# Designing a Nanobody Against a DUF6296 Family Protein: A Worked Example

## The target and its site

The target is a DUF6296 family protein from *Kitasatospora*; the sequence shown may be one domain of it.

Target sequence: MHAMHQTYLITFPGPVGAHAPQPQATVTATGELSPFGNPVYSDPAGTLRVEITPGGHACLLTPGPDGPLHAQPLD

The site combines strand residues (Arg49, Glu51, Thr53, Gly56, His57, Cys59, Leu60) with loops running through Pro35 to Asn38, Pro54 and Gly55, and Leu61 to Pro68. Much of it is nonpolar or glycine-rich, with Phe36 as its one large aromatic side chain. Charge is sparse: Arg49, Glu51 and Asp66.

The binder is a nanobody, a single antibody domain that usually reads its target through three loops, CDR1, CDR2 and CDR3. Residues are numbered sequentially along each chain, not by an antibody scheme.

Starting binder sequence: QVQLQESGGGLVQAGGSLRLSCAASGTTLSQFMTGWYRQAPGKERELVASIFPDGSTNYADSVKGRFTISRDNAKNTVYLQMNSLKPEDTAVYYCAVRTLGYPSSFLAGIYWGQGTQVTVSS

The starting design has no reliable modelled placement on the target. Each variant is compared with the parent, the best design so far, and replaces it only by scoring above it. Structures and scores alike come from computation; no effect described here has been tested at the bench.

## p.Ser50Tyr

This edit, in CDR2, replaces a small polar side chain with a large aromatic one. The variant scores below the parent, which is kept. Neither version has a trustworthy placement, so there are no contacts to explain the drop.

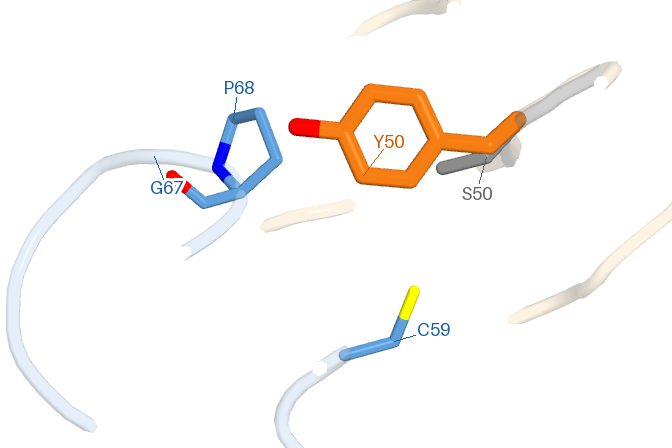
Close-up of p.Ser50Tyr, with the old side chain gray, the new one orange, and the target's Cys59, Gly67 and Pro68 blue. Throughout, dashed lines are the polar contacts of just the one model drawn; a bond that most other predictions lack is treated as absent in the text.

## p.Ser56Ala with p.Leu100Gly

Two edits come together: Ser56 in CDR2 loses its hydroxyl, and Leu100 in CDR3 loses its whole side chain. The pair scores below the parent, which stays in place. With no dependable pose before or after, the model cannot say which edit costs more, or why.

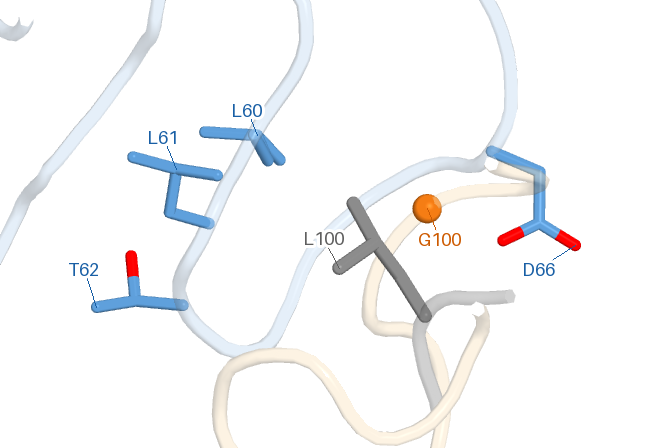
Close-up of p.Leu100Gly, with the target's Leu60, Leu61, Thr62 and Asp66.

## p.Asp54Gly with p.Ser104Leu

Here CDR2 gives up an acidic side chain at position 54, while CDR3 exchanges a small polar residue for a greasy one at 104. The result is again a score below the parent, and neither edit is carried forward. The placement remains uncertain throughout, so the cause stays open.

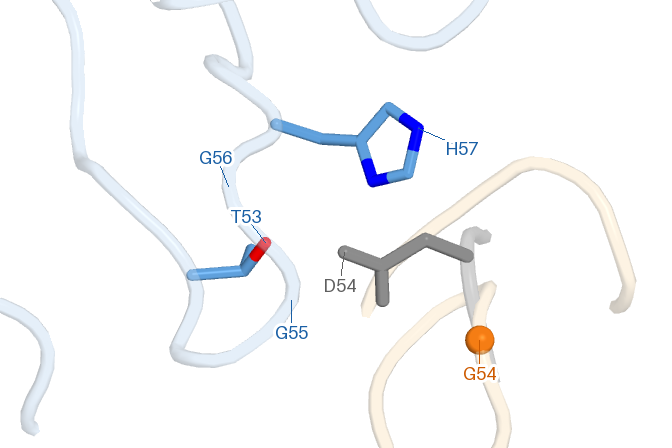
Close-up of p.Asp54Gly, with the target's Thr53, Gly55, Gly56 and His57.

## p.Phe32Lys with p.Thr34Met

Both edits fall in CDR1. One swaps an aromatic ring for a positive charge, the other a small polar residue for a longer nonpolar one. The variant scores far above the parent and becomes the new parent.

A confident interface now appears. Binder Lys32 lies against target Asp66 and forms a salt bridge with it, while Met34 makes only slight contact with target Phe36. Opposite charges suit each other, so Lys32 probably contributes, but the pair was not separated.

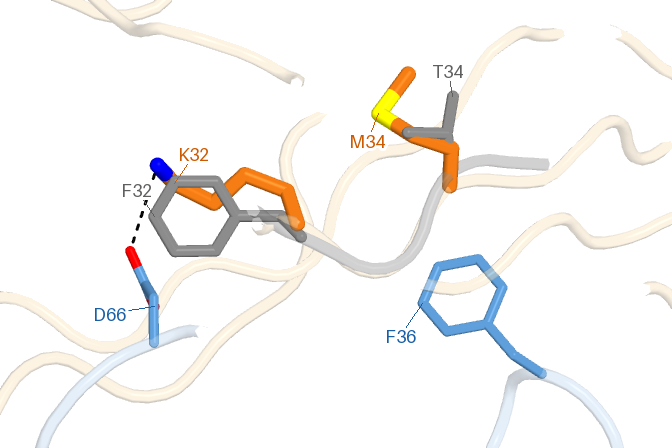
Close-up of p.Phe32Lys and p.Thr34Met, with the target's Phe36 and Asp66.

## p.Met33Leu

This CDR1 edit exchanges one nonpolar side chain for another of similar size. The variant scores far below the parent, so Met33 stays. In the parent, Met33 rests against target Phe36, Glu51 and Cys59; with Leu33 the model no longer finds a dependable placement. Size and polarity change too little to account for so large a fall, and the contacts do not explain it further.

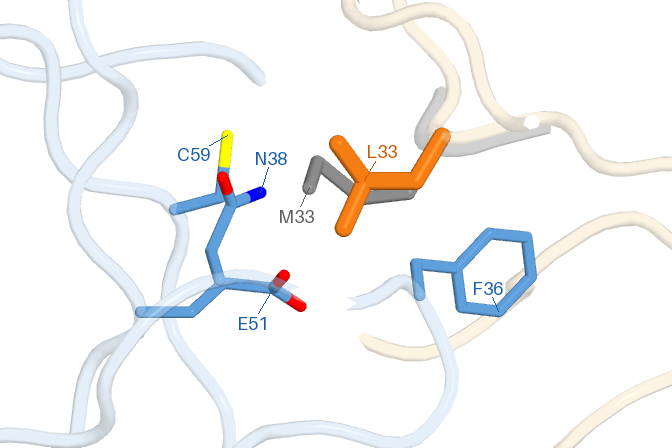
Close-up of p.Met33Leu, with the target's Phe36, Asn38, Glu51 and Cys59.

## p.Ser56Tyr with p.Ile110Asp

In CDR2, a small hydroxyl residue becomes a bulky aromatic; in CDR3, a nonpolar residue becomes an acid. The variant scores far below the parent and is set aside.

The parent's Ser56 sits against target Pro54, and its side chain hydrogen-bonds to the backbone of Gly55. Ile110 lies against Pro35. The double variant has no reliable pose. A charge facing proline is a plausible problem, as is the extra bulk at 56, but the two effects cannot be told apart.

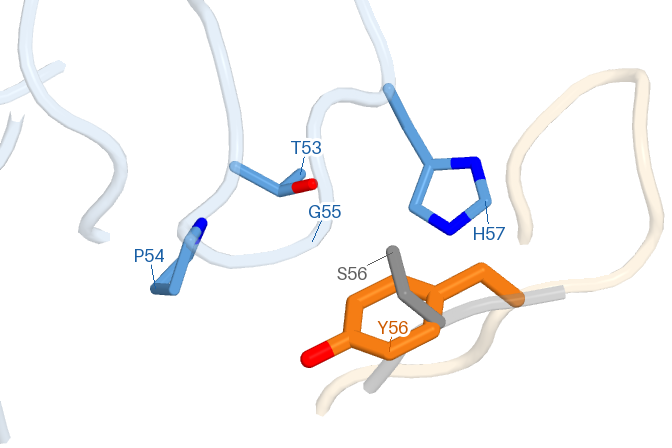
Close-up of p.Ser56Tyr, with the target's Thr53, Pro54, Gly55 and His57.

## p.Gly35Tyr with p.Pro53Gly

CDR1 gains a large ring where it had no side chain, and CDR2 loses the proline at 53. This variant lands far below the parent, which is retained. Gly35 had only a passing contact with target Phe36, whereas Pro53 lay against Cys59, Gly67 and Pro68. The confident placement disappears. Lost nonpolar surface at 53 may matter, but added bulk at 35 is an equally open explanation.

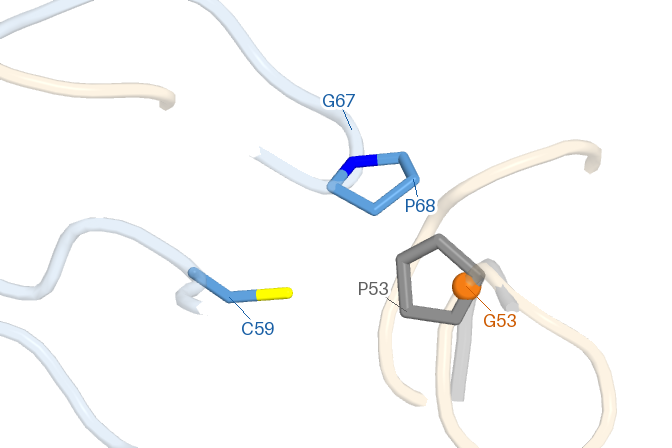
Close-up of p.Pro53Gly, the variant laid onto the earlier design's pose, with the target's Cys59, Gly67 and Pro68.

## p.Tyr102Leu

This CDR3 edit trades an aromatic side chain for a smaller nonpolar one. The variant scores level with the parent, so the parent stands. Tyr102 rests on target Gly64, and Leu102 keeps no lasting contact. Elsewhere, the backbone of binder Ala108 gains a hydrogen bond to the backbone of target Leu61. The Gly64 contact appears to be worth little, or else the new bond offsets its loss.

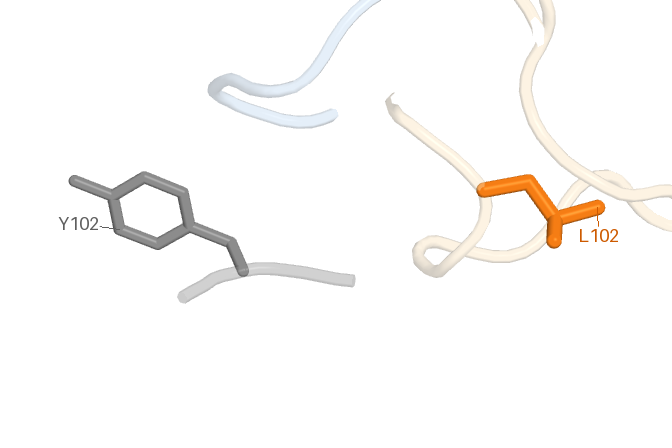
Close-up of p.Tyr102Leu, the old binder laid onto the new pose; no target residue is close enough to be drawn.

## p.Ser105Arg

A small polar residue in CDR3 becomes a long, positively charged one. The score is essentially unchanged, and the parent is kept. Neither Ser105 nor Arg105 holds a lasting contact with the target, which fits the lack of effect: the added charge seems to find no partner.

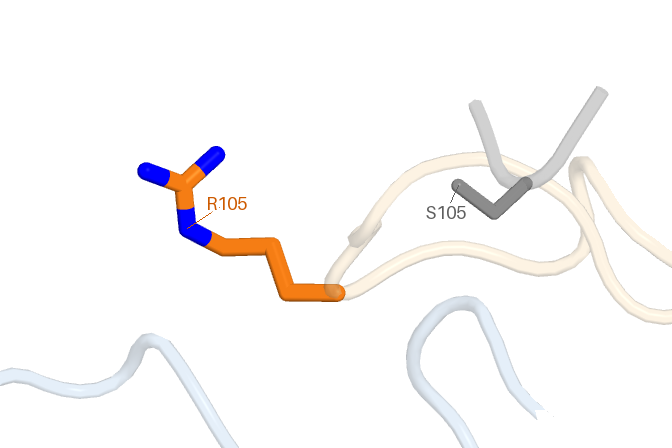
Close-up of p.Ser105Arg, the old binder laid onto the new pose; no target residue is close enough to be drawn.

## p.Gly35Val with p.Ser56Tyr

Gly35 in CDR1 gains a branched nonpolar side chain, and Ser56 in CDR2 again becomes tyrosine, this time with a different partner. The variant scores far below the parent and is not adopted.

Gone are the light touch of Gly35 on target Phe36, the packing of Ser56 against Pro54, and its side chain's hydrogen bond to the Gly55 backbone. Both edits add bulk at the interface, a possible common cause, though neither has been tried alone.

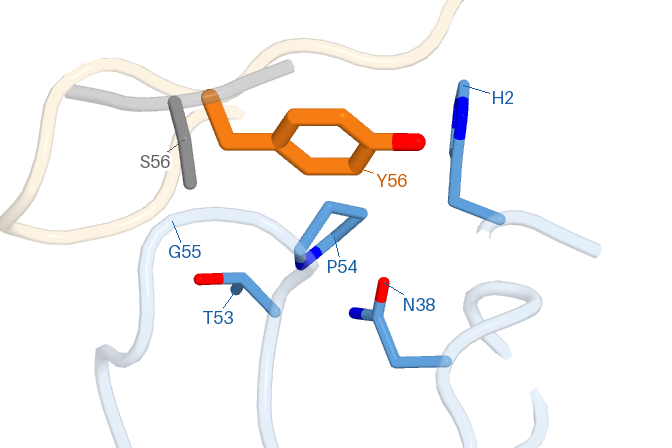
Close-up of p.Ser56Tyr, with the target's His2, Asn38, Thr53, Pro54 and Gly55.

## p.Pro53Asp

This single CDR2 edit replaces a nonpolar ring with an acid. It scores far below the parent, and Pro53 remains. Pro53 lies against target Cys59, Gly67 and Pro68; with Asp53 the confident pose is lost. Because the edit stands alone, the fall belongs to position 53. A likely reason is that a charged side chain is a poor substitute for a nonpolar one on this largely uncharged patch.

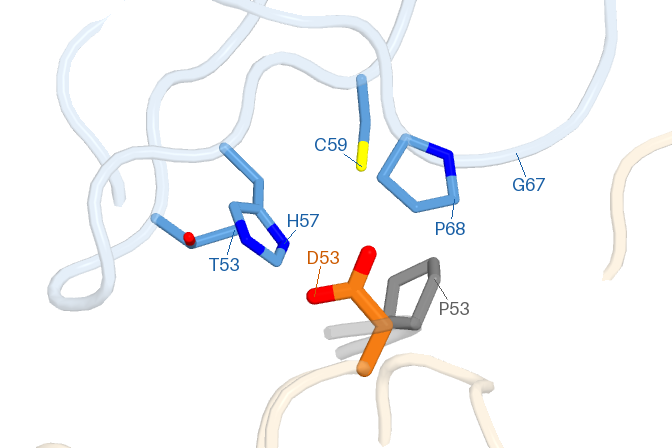
Close-up of p.Pro53Asp, with the target's Thr53, His57, Cys59, Gly67 and Pro68.

## p.Leu100Arg with p.Phe106Tyr

Both edits are in CDR3: a nonpolar residue becomes a positive one at 100, and a ring gains a hydroxyl at 106. The variant scores about the same as the parent, which is kept. Leu100 gives up its packing against target Leu60 and Leu61, and Arg100 only grazes Asp66. Meanwhile Tyr106 settles against Leu61, where Phe106 had no lasting contact. One contact may compensate for the other.

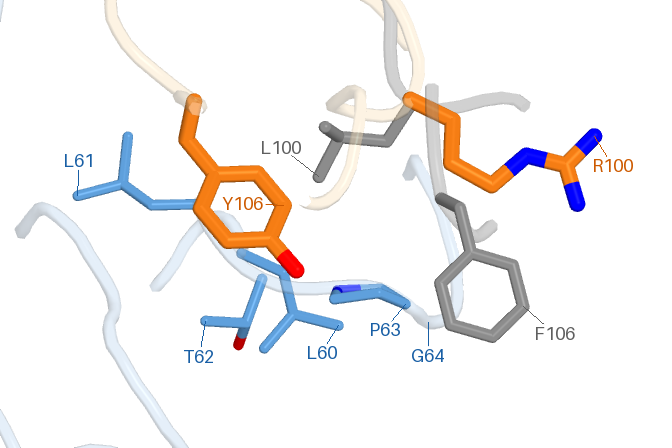
Close-up of p.Leu100Arg and p.Phe106Tyr, with the target's Leu60, Leu61, Thr62, Pro63 and Gly64.

## p.Tyr102Asn with p.Phe106Gln

Two aromatic residues of CDR3 become polar amides. The outcome matches the parent's score, so nothing is carried forward. Tyr102 loses its contact with target Gly64, and position 106 has no lasting contact before or after. As with Leu102, giving up the Gly64 contact brings no clear predicted penalty.

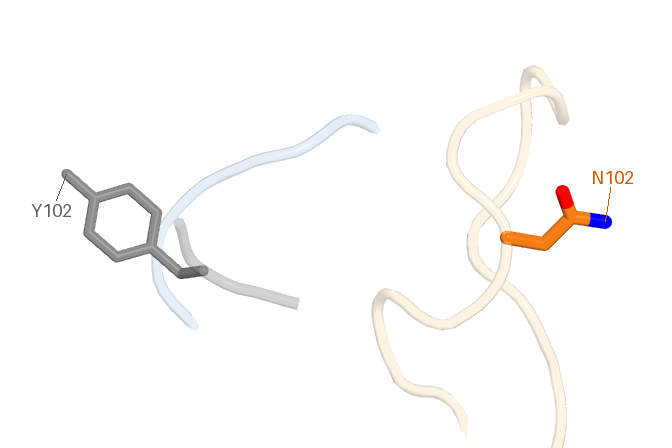
Close-up of p.Tyr102Asn, the old binder laid onto the new pose; no target residue is close enough to be drawn.

## p.Ser105Thr

This conservative CDR3 edit adds one methyl group and keeps the hydroxyl. The variant ties with the parent, which stays. Position 105 makes no lasting contact with either residue, so, as with Arg105, the side chain probably has little to act on.

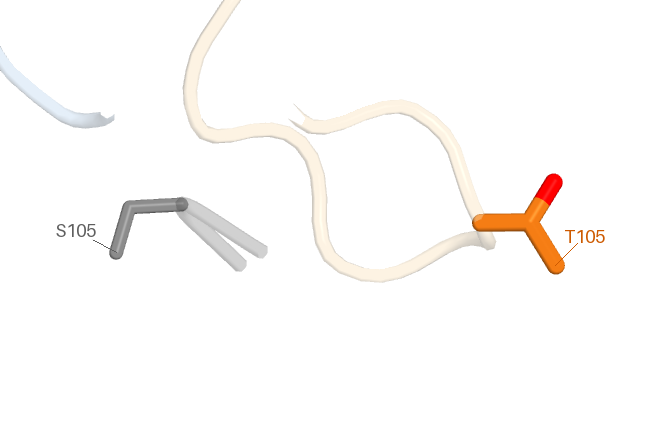
Close-up of p.Ser105Thr, the old binder laid onto the new pose; no target residue is close enough to be drawn.

## p.Asp54Gly with p.Asn58Lys

Both edits are in CDR2: position 54 loses its acidic side chain, and position 58 exchanges a neutral amide for a positive charge. The variant scores far below the parent and is dropped.

In the parent, Asp54 hydrogen-bonds to target Thr53 and His57 and also rests against Pro68, while Asn58 hydrogen-bonds to Asn38. Glycine has no side chain with which to replace the Asp54 contacts, which may explain part of the loss. The share due to Lys58 is unknown.

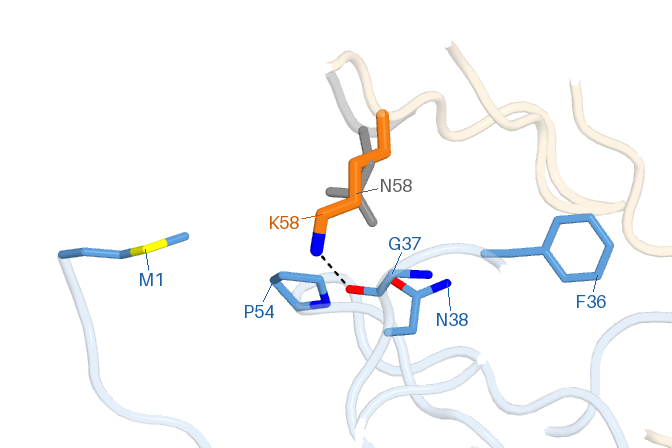
Close-up of p.Asn58Lys, with the target's Met1, Phe36, Gly37, Asn38 and Pro54.

## p.Asp54Tyr with p.Tyr102Thr

CDR2 swaps an acid for a large aromatic, and CDR3 swaps an aromatic for a small polar residue. This pair scores far below the parent, which remains. The contacts of Asp54 with target Thr53, His57 and Pro68 vanish along with the reliable pose, as does that of Tyr102 with Gly64. Since Leu102 alone left the score level, Tyr54 is the likelier source of the damage, though Thr102 was not tried by itself.

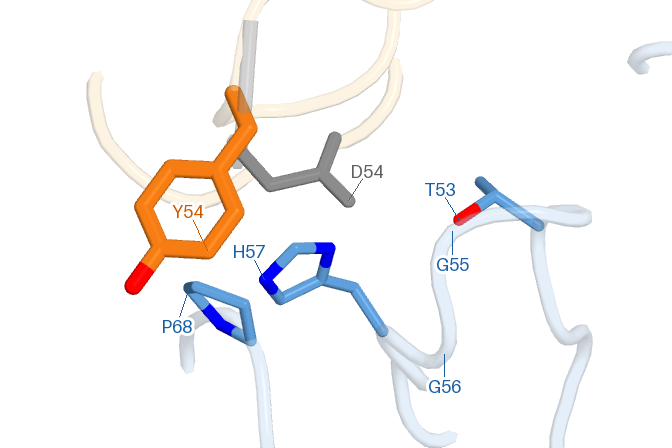
Close-up of p.Asp54Tyr, with the target's Thr53, Gly55, Gly56, His57 and Pro68.

## p.Ser50Lys with p.Asn58Asp

In CDR2, a small hydroxyl residue becomes a long positive one, and a neutral amide becomes an acid. The variant scores far below the parent, so both original residues stay. Ser50 packs against target Phe36 and hydrogen-bonds through its side chain to that residue's backbone; Asn58 hydrogen-bonds to Asn38. Both edits bring charge to a neutral part of the site, which plausibly hurts, but their effects remain joined.

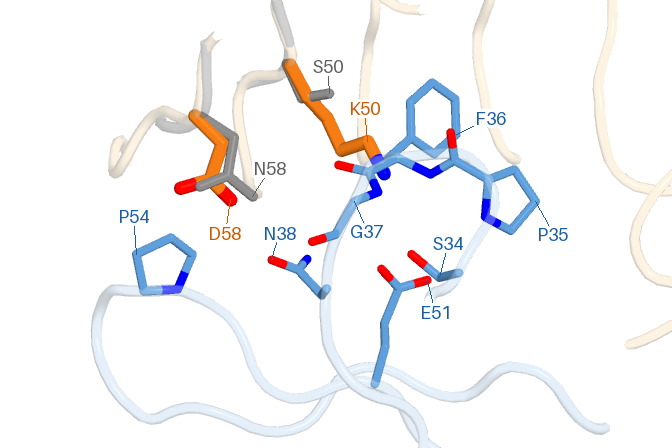
Close-up of p.Ser50Lys and p.Asn58Asp, the variant laid onto the earlier design's pose, with the target's Ser34, Pro35, Phe36, Gly37, Asn38, Glu51 and Pro54.

## p.Met33Asn

This CDR1 edit replaces a nonpolar side chain with a polar amide. The variant scores above the parent and takes its place.

Asn33 still rests against target Phe36 and Cys59, but now hydrogen-bonds to Glu51, where Met33 could offer only packing. Nearby, binder Arg98 gives up its salt bridge with Glu51 and hydrogen-bonds instead to the backbone of Leu61. A polar partner for Glu51 is a reasonable explanation for the gain.

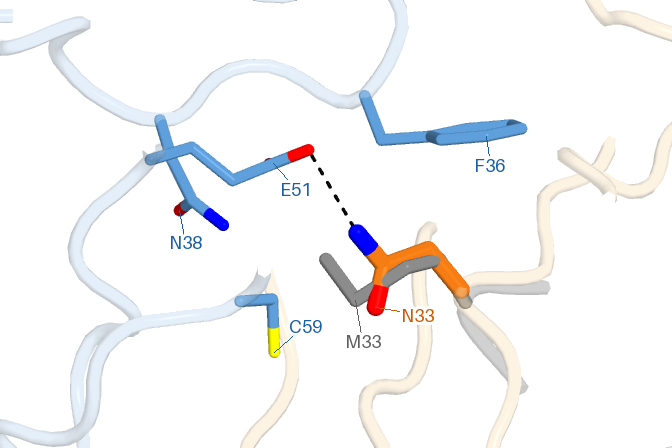
Close-up of p.Met33Asn, with the target's Phe36, Asn38, Glu51 and Cys59.

## p.Gln31Lys with p.Met34Thr

Two CDR1 edits come together: a neutral amide becomes a positive charge at 31, and Met34 returns to the threonine of the starting design. The variant scores above the parent and replaces it.

Gln31 had rested against target Asp66 and Gly67, with a backbone-to-backbone hydrogen bond to Gly67. Lys31 keeps only the Asp66 contact. Thr34 touches Phe36 as lightly as Met34 did, and binder Phe106 now packs against Leu61. Positive charge near Asp66 may help, but the edits were not separated.

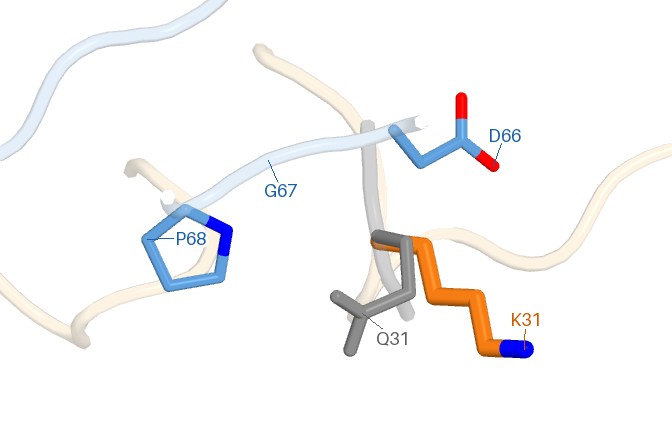
Close-up of p.Gln31Lys, with the target's Asp66, Gly67 and Pro68.

## The final design

The last variant is the best overall. It scores far above the start, has a confident modelled interface, and differs from the starting sequence only at Lys31, Lys32 and Asn33.

Final binder sequence: QVQLQESGGGLVQAGGSLRLSCAASGTTLSKKNTGWYRQAPGKERELVASIFPDGSTNYADSVKGRFTISRDNAKNTVYLQMNSLKPEDTAVYYCAVRTLGYPSSFLAGIYWGQGTQVTVSS

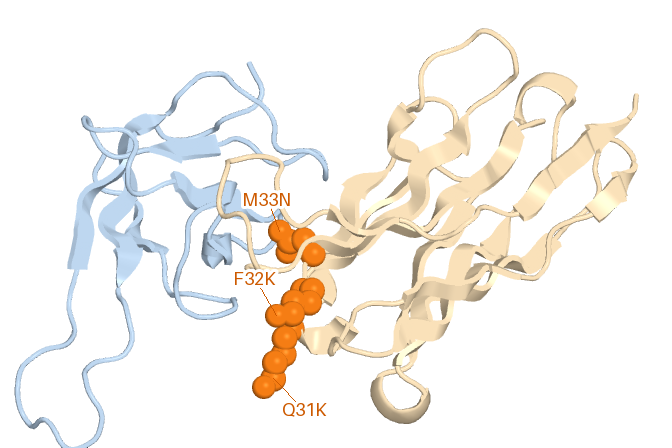
The whole final complex, target pale blue and binder pale orange, with the side chains that differ from the start as orange spheres.

## What this target wants from a binder

The predictions favor a CDR1 that answers the target's acids. Lys32 forms a salt bridge with Asp66, and Lys31 lies against the same residue, though each arrived with a second edit. Position 33 is the clearest lesson, because its variants stand alone: asparagine, which hydrogen-bonds to Glu51, scores above methionine, and leucine falls far below it. Position 34 appears tolerant, and 35 is best left as glycine, since both larger replacements failed, albeit with partners.

CDR2 carries much of the interface and is best left alone. Proline is favored at 53, against Cys59, Gly67 and Pro68; aspartate there fails by itself. Asp54, facing Thr53 and His57, seems to need its acid. Small Ser50 and Ser56 and neutral Asn58 suit Phe36, Gly55 and Asn38; bulk or charge at these positions is best avoided. Except for tyrosine at 50, though, the evidence at 50, 54, 56 and 58 comes from paired edits.

CDR3 is more forgiving. Positions 102 and 105 accept several residues with little predicted change, so they are poor places to seek improvement. At 106 an aromatic side chain can reach Leu61, but the score does not clearly depend on it. Leu100 fits against Leu60, yet arginine was tolerated there alongside Tyr106. Ile110 meets Pro35 and is best kept nonpolar, a cautious reading, since its only replacement came paired with Tyr56.